# Reshaping a helical minibinder for a phage tail completion protein

The target is a tail completion protein, or possibly one domain of it, from an uncultured Caudovirales phage. The binding site centers on a helix near its N-terminus and the neighboring loops.

Target sequence: MNLVAVRQGLAAALETISGLRVFDYVPDSAPTPAAIVEPLEITYGAAMQDGLHNLRGYVTVFDGRMSDRSSQDRVDAYVASSGAQSVKAAIEADTTLDGSCQTLQVTGAQPRSVTMQGIEYNAYRFEVLIYG

The starting design, a 79-residue minibinder: QLSPKLAIAMALRRGDDAYRNPSPESREAYEQAKRNLREALRGVSGAEARRLIEAQVERAGVDPENAEKIIDELEAAVS

The binder's first helix lies along the target's, with binder L6, A9 and M10 against a patch formed by target G9, A12, A13, T16 and L97. Its second helix reaches target D98, and its third reaches target E15.

Every structure here, and every verdict on binding, comes from computation rather than experiment. A script picks the replacements, and each mutant is built from and compared with the best so far, the working design.

## R to Q at position 13, A to D at position 60

Binder R13, in the first helix, rests against target Q8, A11 and A12 and forms salt bridges with E15 and D24. Binder A60, in the third, only grazes target E15.

This mutant is predicted to bind far worse, and no reliable complex emerges. Removing a positive charge and adding a negative one could each hurt beside an acidic patch, so neither can be singled out.

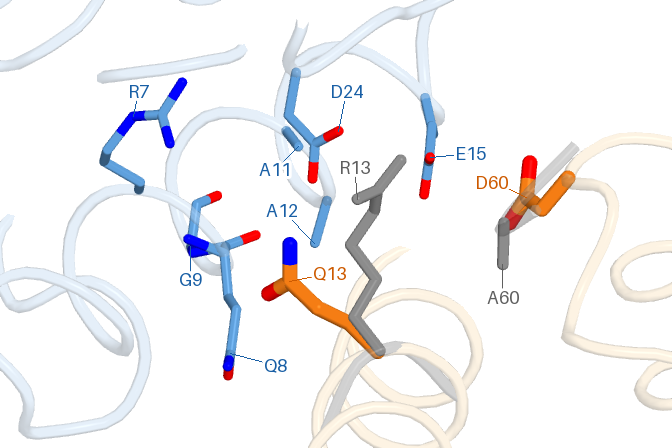
R to Q at position 13 and A to D at position 60, overlaid on the earlier pose near target E15 and D24, with old side chains gray, new ones orange and target residues blue. These views use one predicted model apiece and draw its polar contacts as dashes; the text counts only contacts that most of the models share.

## N to Y at position 36

Binder N36, in the second helix, hydrogen bonds to target D98.

The modelled interface is far poorer than the working design's, with no dependable placement of the binder. Tyrosine is probably too bulky to make the same short-range bond.

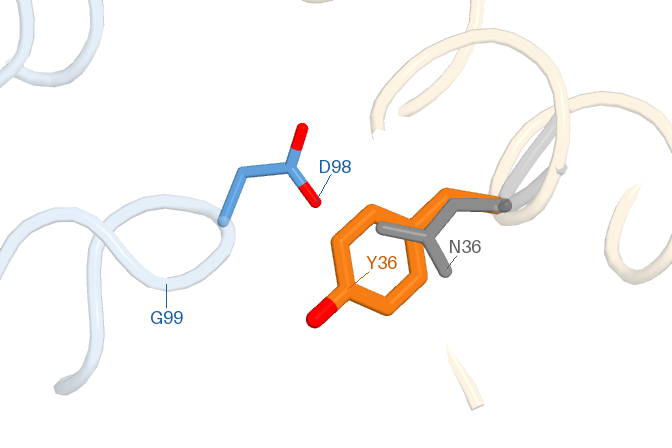
N to Y at position 36, overlaid on the earlier pose near target D98 and G99.

## R to K at position 14

Binder R14, in the first helix, lies against target A5 and hydrogen bonds to Q8 and the backbones of A5 and L97.

The predicted complex becomes much less stable, and its geometry uncertain. Lysine keeps the charge, but its single amino group probably cannot bridge helix and loop as arginine's broad guanidinium does.

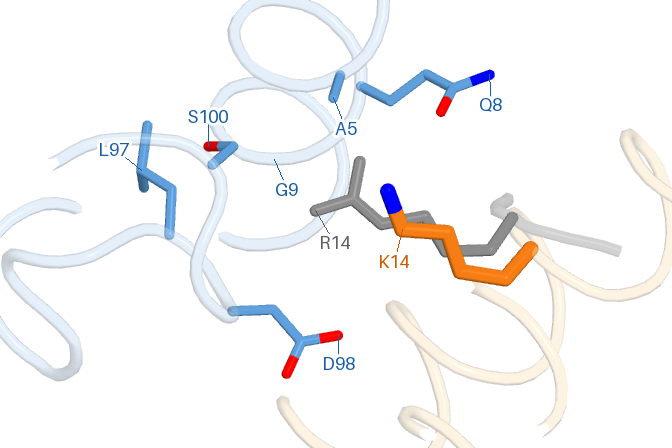
R to K at position 14, with target A5, Q8 and L97.

## R to I at position 13

This replacement alters only binder R13, the partner of target E15 and D24.

The mutant is expected to fall far behind, and it finds no convincing fit. Isoleucine might cover the target's nearby alanines but cannot form salt bridges, which suggests that hydrophobic contact is not enough here.

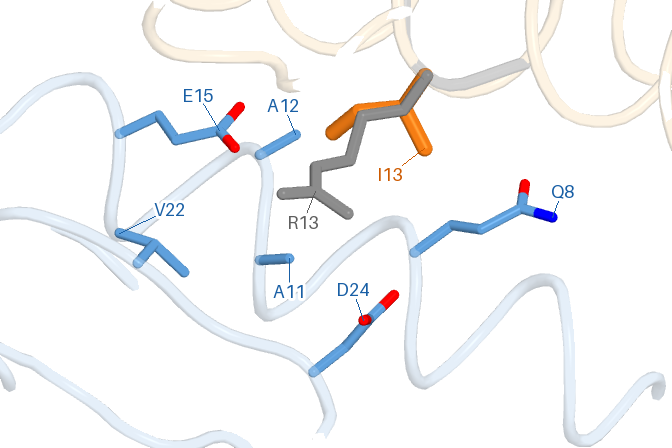
R to I at position 13, overlaid on the earlier pose near target A12, E15 and D24.

## Q to R at position 32

Binder Q32, in the second helix, has no consistent contact with the target.

The computed result is better binding, and this becomes the working design. R32 lies against target D98, where a long, positive side chain plausibly suits the acidic loop. Binder R14 also gains a hydrogen bond to target S100, and binder L6 reaches target A12.

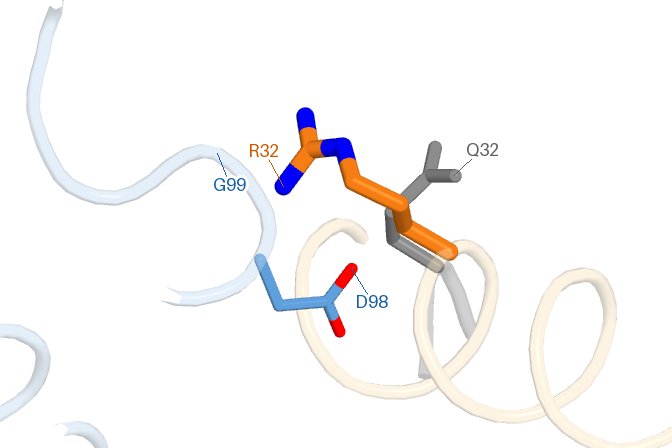
Q to R at position 32, with target D98 and G99.

## D to G at position 17, R to Q at position 32

Binder D17, in the first helix, touches and hydrogen bonds to target Q8. Binder R32 lies against target D98.

The mutant is predicted to bind about as well and is not kept. G17 and Q32 merely brush those partners, and binder R13 loses contact with target Q8. Since Q32 undoes a gain, removing the aspartate may be compensating.

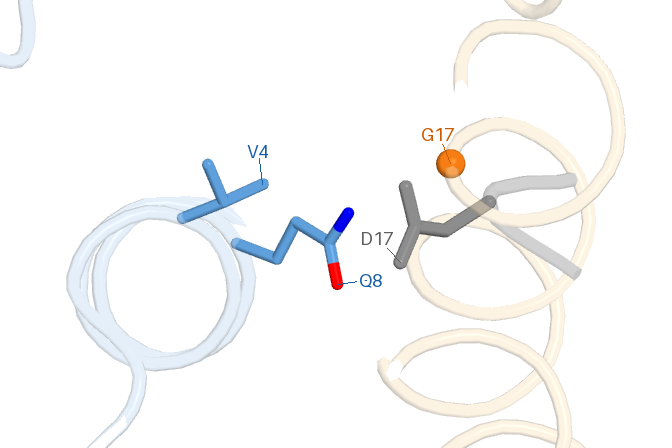
D to G at position 17, with target V4 and Q8.

## L to F at position 6, A to P at position 33

Binder L6 sits against target A12, A13 and T16. Binder A33, in the second helix, just skims target D98.

The computed interface is far worse, leaving the binding mode unresolved. Phenylalanine may crowd the target helix and proline may distort the binder's own; either could be responsible.

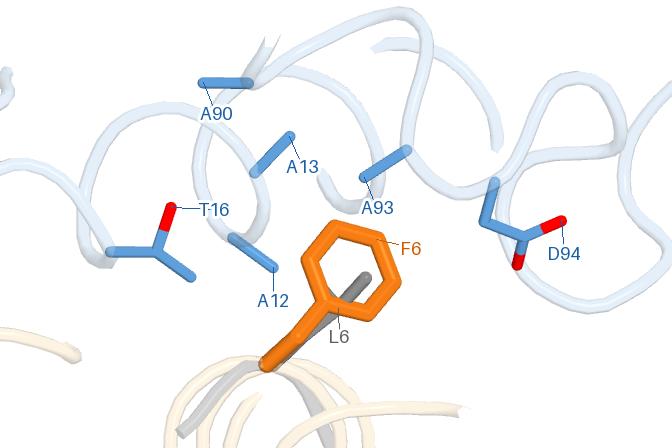
L to F at position 6, overlaid on the earlier pose near target A12, A13 and T16.

## R to Y at position 14

Binder R14 now hydrogen bonds to target S100 as well as A5, Q8 and L97.

The complex is predicted to be much less stable, with no trustworthy arrangement. A rigid ring with one hydroxyl seems unable to serve so many partners.

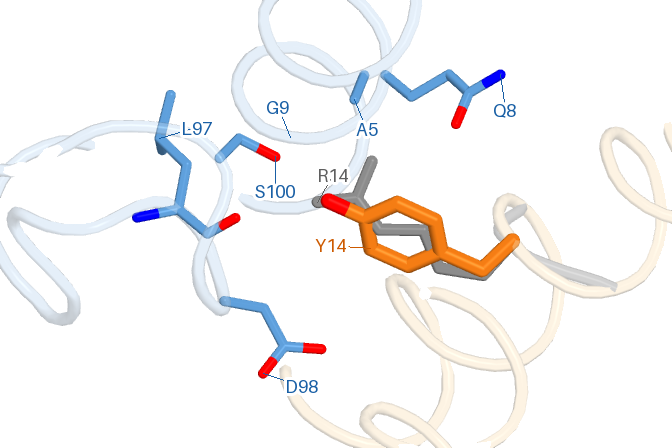
R to Y at position 14, overlaid on the earlier pose near target A5, Q8, L97 and S100.

## R to T at position 32, A to R at position 33

Binder R32 contacts target D98, while binder A33 only just reaches it.

This mutant is expected to trail by a wide margin, and the binder cannot be placed reliably. Shifting arginine along by one residue turns it roughly 100 degrees around the helix, perhaps into a clash, though losing R32 could also account for the result.

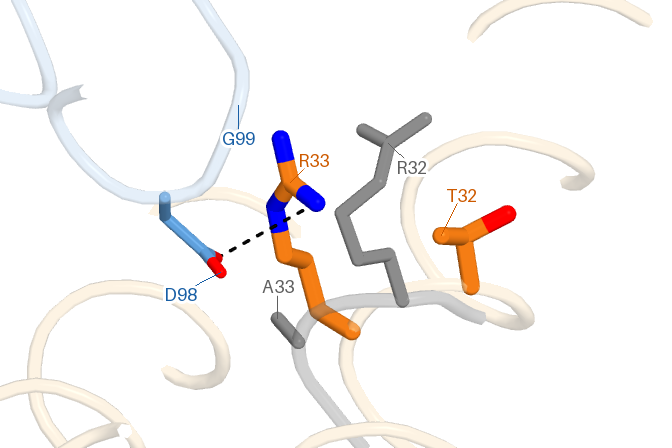
R to T at position 32 and A to R at position 33, with target D98 and G99.

## R to V at position 14

Here the replacement again falls on binder R14, which links target A5 and Q8 to L97 and S100.

The prediction is a large loss of binding, without a credible complex. Valine's side chain offers no hydrogen bonds. Together with lysine and tyrosine, it suggests that this spot needs both arginine's reach and its several donors.

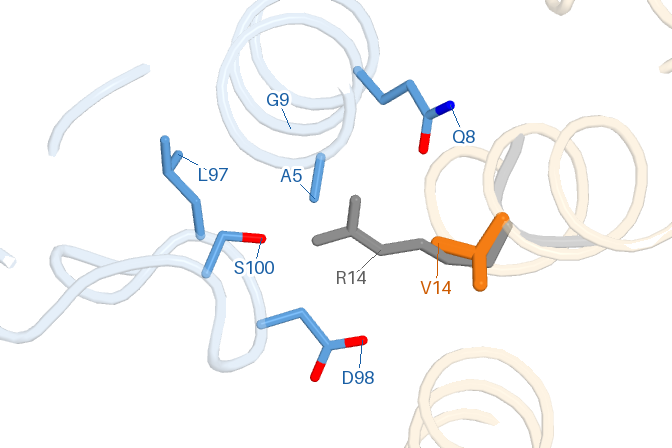
R to V at position 14, overlaid on the earlier pose near target A5, Q8, L97 and S100.

## D to Q at position 17

Binder D17 sits against target Q8 and hydrogen bonds to it.

The mutant is predicted to bind far better and becomes the working design. Q17 itself only brushes target V4, but the hydrogen bond from binder R14 to target Q8 gives way to one from binder R13. Removing a negative charge beside these arginines may free them to engage the target, which would also fit the apparent compensation by glycine.

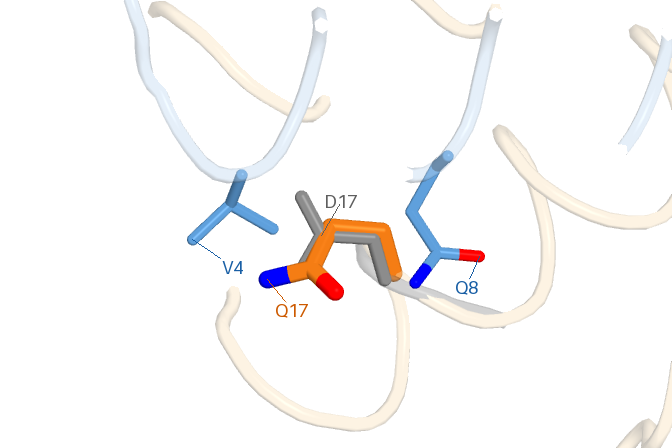
D to Q at position 17, with target V4 and Q8.

## R to Q at position 32

Binder R32 rests against target D98, and this time it is replaced alone, with Q17 in place.

The modelled interface is far worse than the working design's. Q32 hardly reaches target D98, and binder R14 loses its bond to target S100. That bond arrived with R32, so the arginine may help hold the loop where R14 can use it.

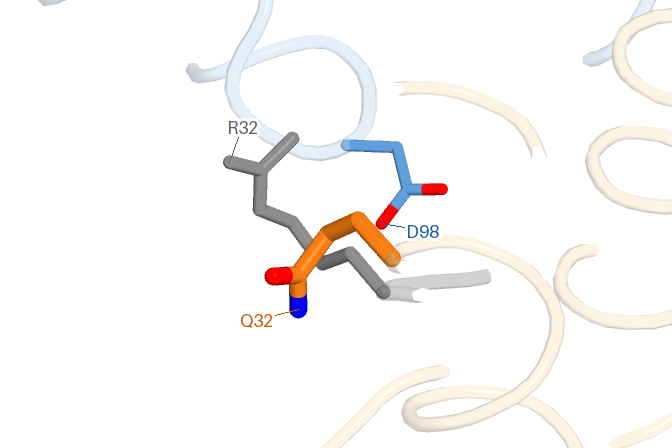
R to Q at position 32, with target D98.

## R to E at position 32

This replacement reverses the charge of binder R32, next to target D98.

The predicted complex is much less stable and has no well-defined geometry. Repulsion between the two carboxylates is the likely cause.

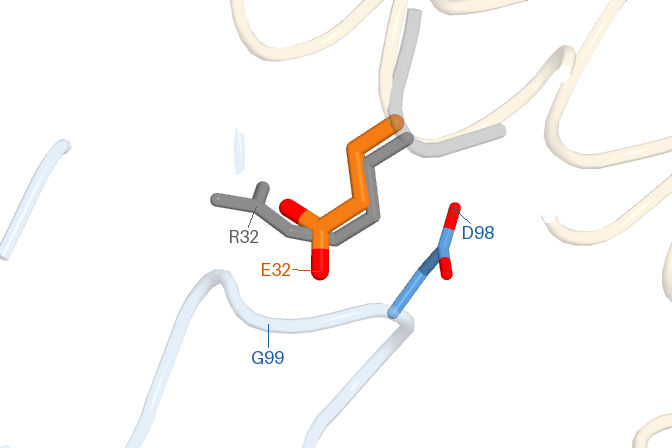
R to E at position 32, with target D98 and G99.

## A to F at position 29

Binder A29, about a turn before R32 in the second helix, makes no lasting contact with the target.

The mutant is expected to come out ahead, and it is carried forward. F29 settles against target N2, A5 and S100, apparently filling space that alanine leaves empty. Binder R32 also gains a salt bridge with target D98 and a hydrogen bond to its backbone.

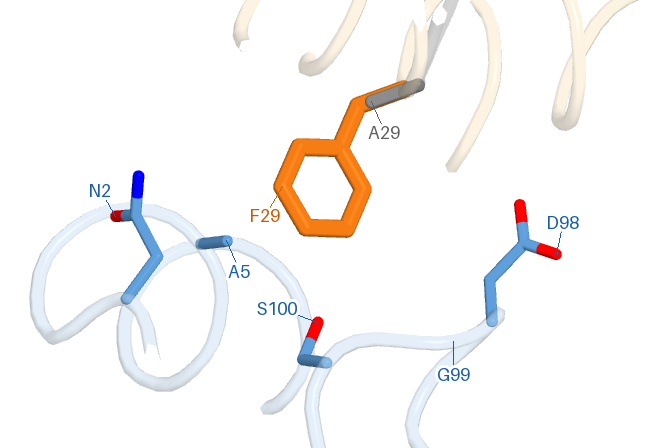
A to F at position 29, with target N2, A5 and S100.

## R to E at position 13, Q to N at position 56

Binder R13 touches target A11, A12 and E15 and pairs with the charges of E15 and D24. Binder Q56, in the third helix, grazes target E15.

The computed result is a steep loss of binding, with no reliable placement. Glutamate facing two acids is the likelier culprit, consistent with the other position 13 mutants, but N56 is not tested separately.

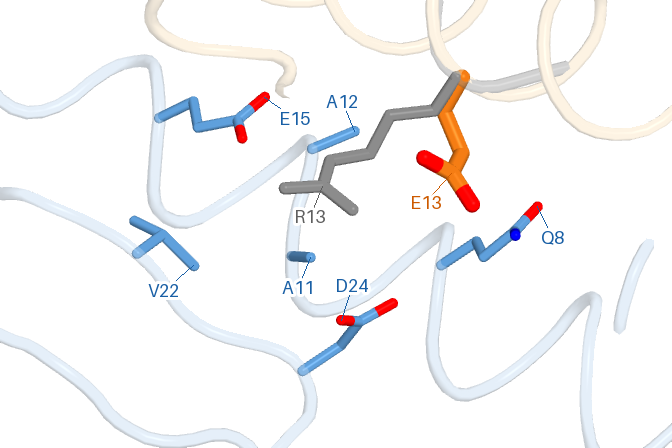
R to E at position 13, overlaid on the earlier pose near target E15 and D24.

## Q to R at position 56

Binder Q56 has only its marginal contact with target E15.

This mutant is predicted to bind worse. R56 hydrogen bonds to the backbone of target E15, but binder R13 no longer lies against E15, and binder R59 loses its bond to the backbone of target L20. The new arginine may be disturbing the two already there.

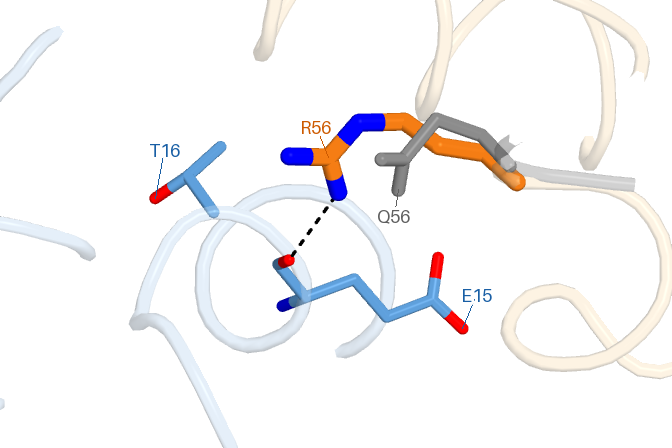
Q to R at position 56, with target E15 and T16.

## S to P at position 3

Binder S3, in the loop before the first helix, has no regular contact with the target.

The predicted interface is about as good as before, and the working design keeps serine. P3 makes no regular contact either, and proline is often tolerated just ahead of a helix.

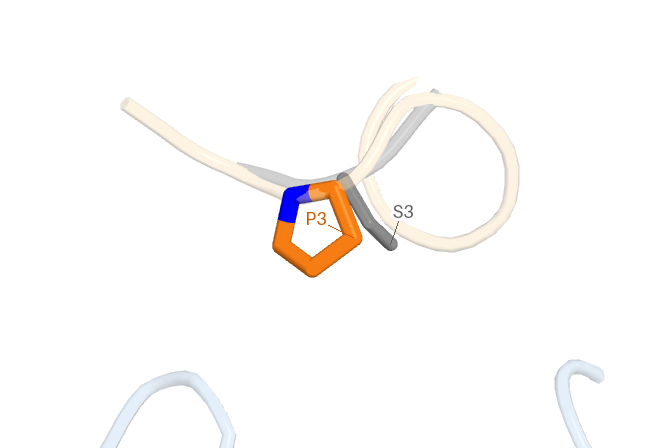
S to P at position 3, with no target residue close enough to draw.

## A to Y at position 18, Q to R at position 56

Binder A18, in the first helix, does not consistently touch the target. Binder Q56 skims target E15.

The complex is predicted to be more stable, and both replacements are kept. R56 again bonds to the backbone of target E15, and binder F29 now also reaches target G99. Because R56 alone is unfavorable, Y18 evidently makes the difference. It has no consistent target contact, so the contacts do not explain why; it might adjust how the binder's helices sit together.

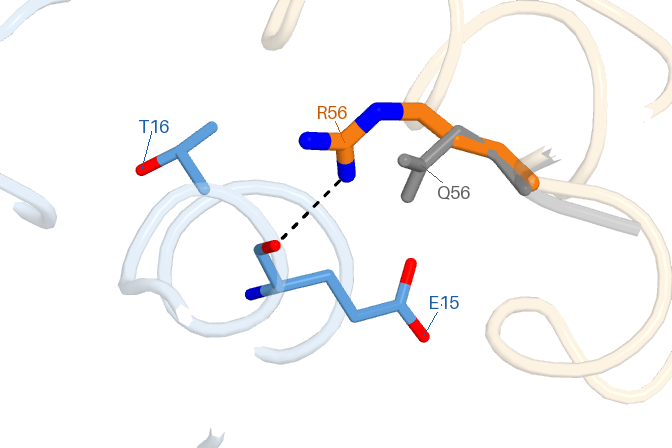
Q to R at position 56, with target E15 and T16.

## The final design

That last mutant is the best overall. It carries Q17, Y18, F29, R32 and R56, has a confidently modelled interface, and is predicted to bind far better than the starting design.

Final sequence: QLSPKLAIAMALRRGDQYYRNPSPESREFYERAKRNLREALRGVSGAEARRLIEARVERAGVDPENAEKIIDELEAAVS

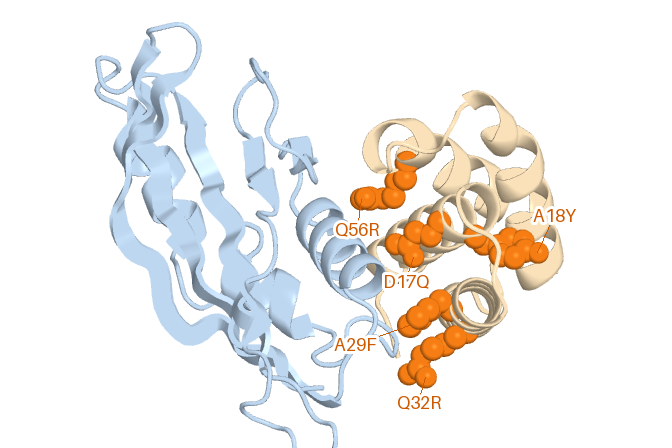
The final complex, with the target pale blue, the binder pale orange and side chains that differ from the start as orange spheres.

## What this target wants

The predictions favor two arginines on the binder's first helix: R13 for target E15 and D24, and R14 for the backbones of target A5 and L97 and for S100. Every mutant lacking either fares far worse, even with lysine at position 14. Nearby, neutral glutamine is preferred to aspartate at position 17. Binder L6, A9 and M10 supply hydrophobic contact around target A12, though their alternatives are largely unexplored.

On the second helix, the predictions favor R32 and the small, polar N36 facing target D98, with aromatic F29 against target N2, A5, G99 and S100. On the third, R59 bonds to the backbones of target E15, I17 and L20 but is never varied, and R56 is favored only in the company of Y18.

The predictions argue against acidic side chains facing target E15, D24 or D98, against a bulky ring at position 36, and against giving up arginine's many hydrogen bonds for a side chain that matches only its charge or size.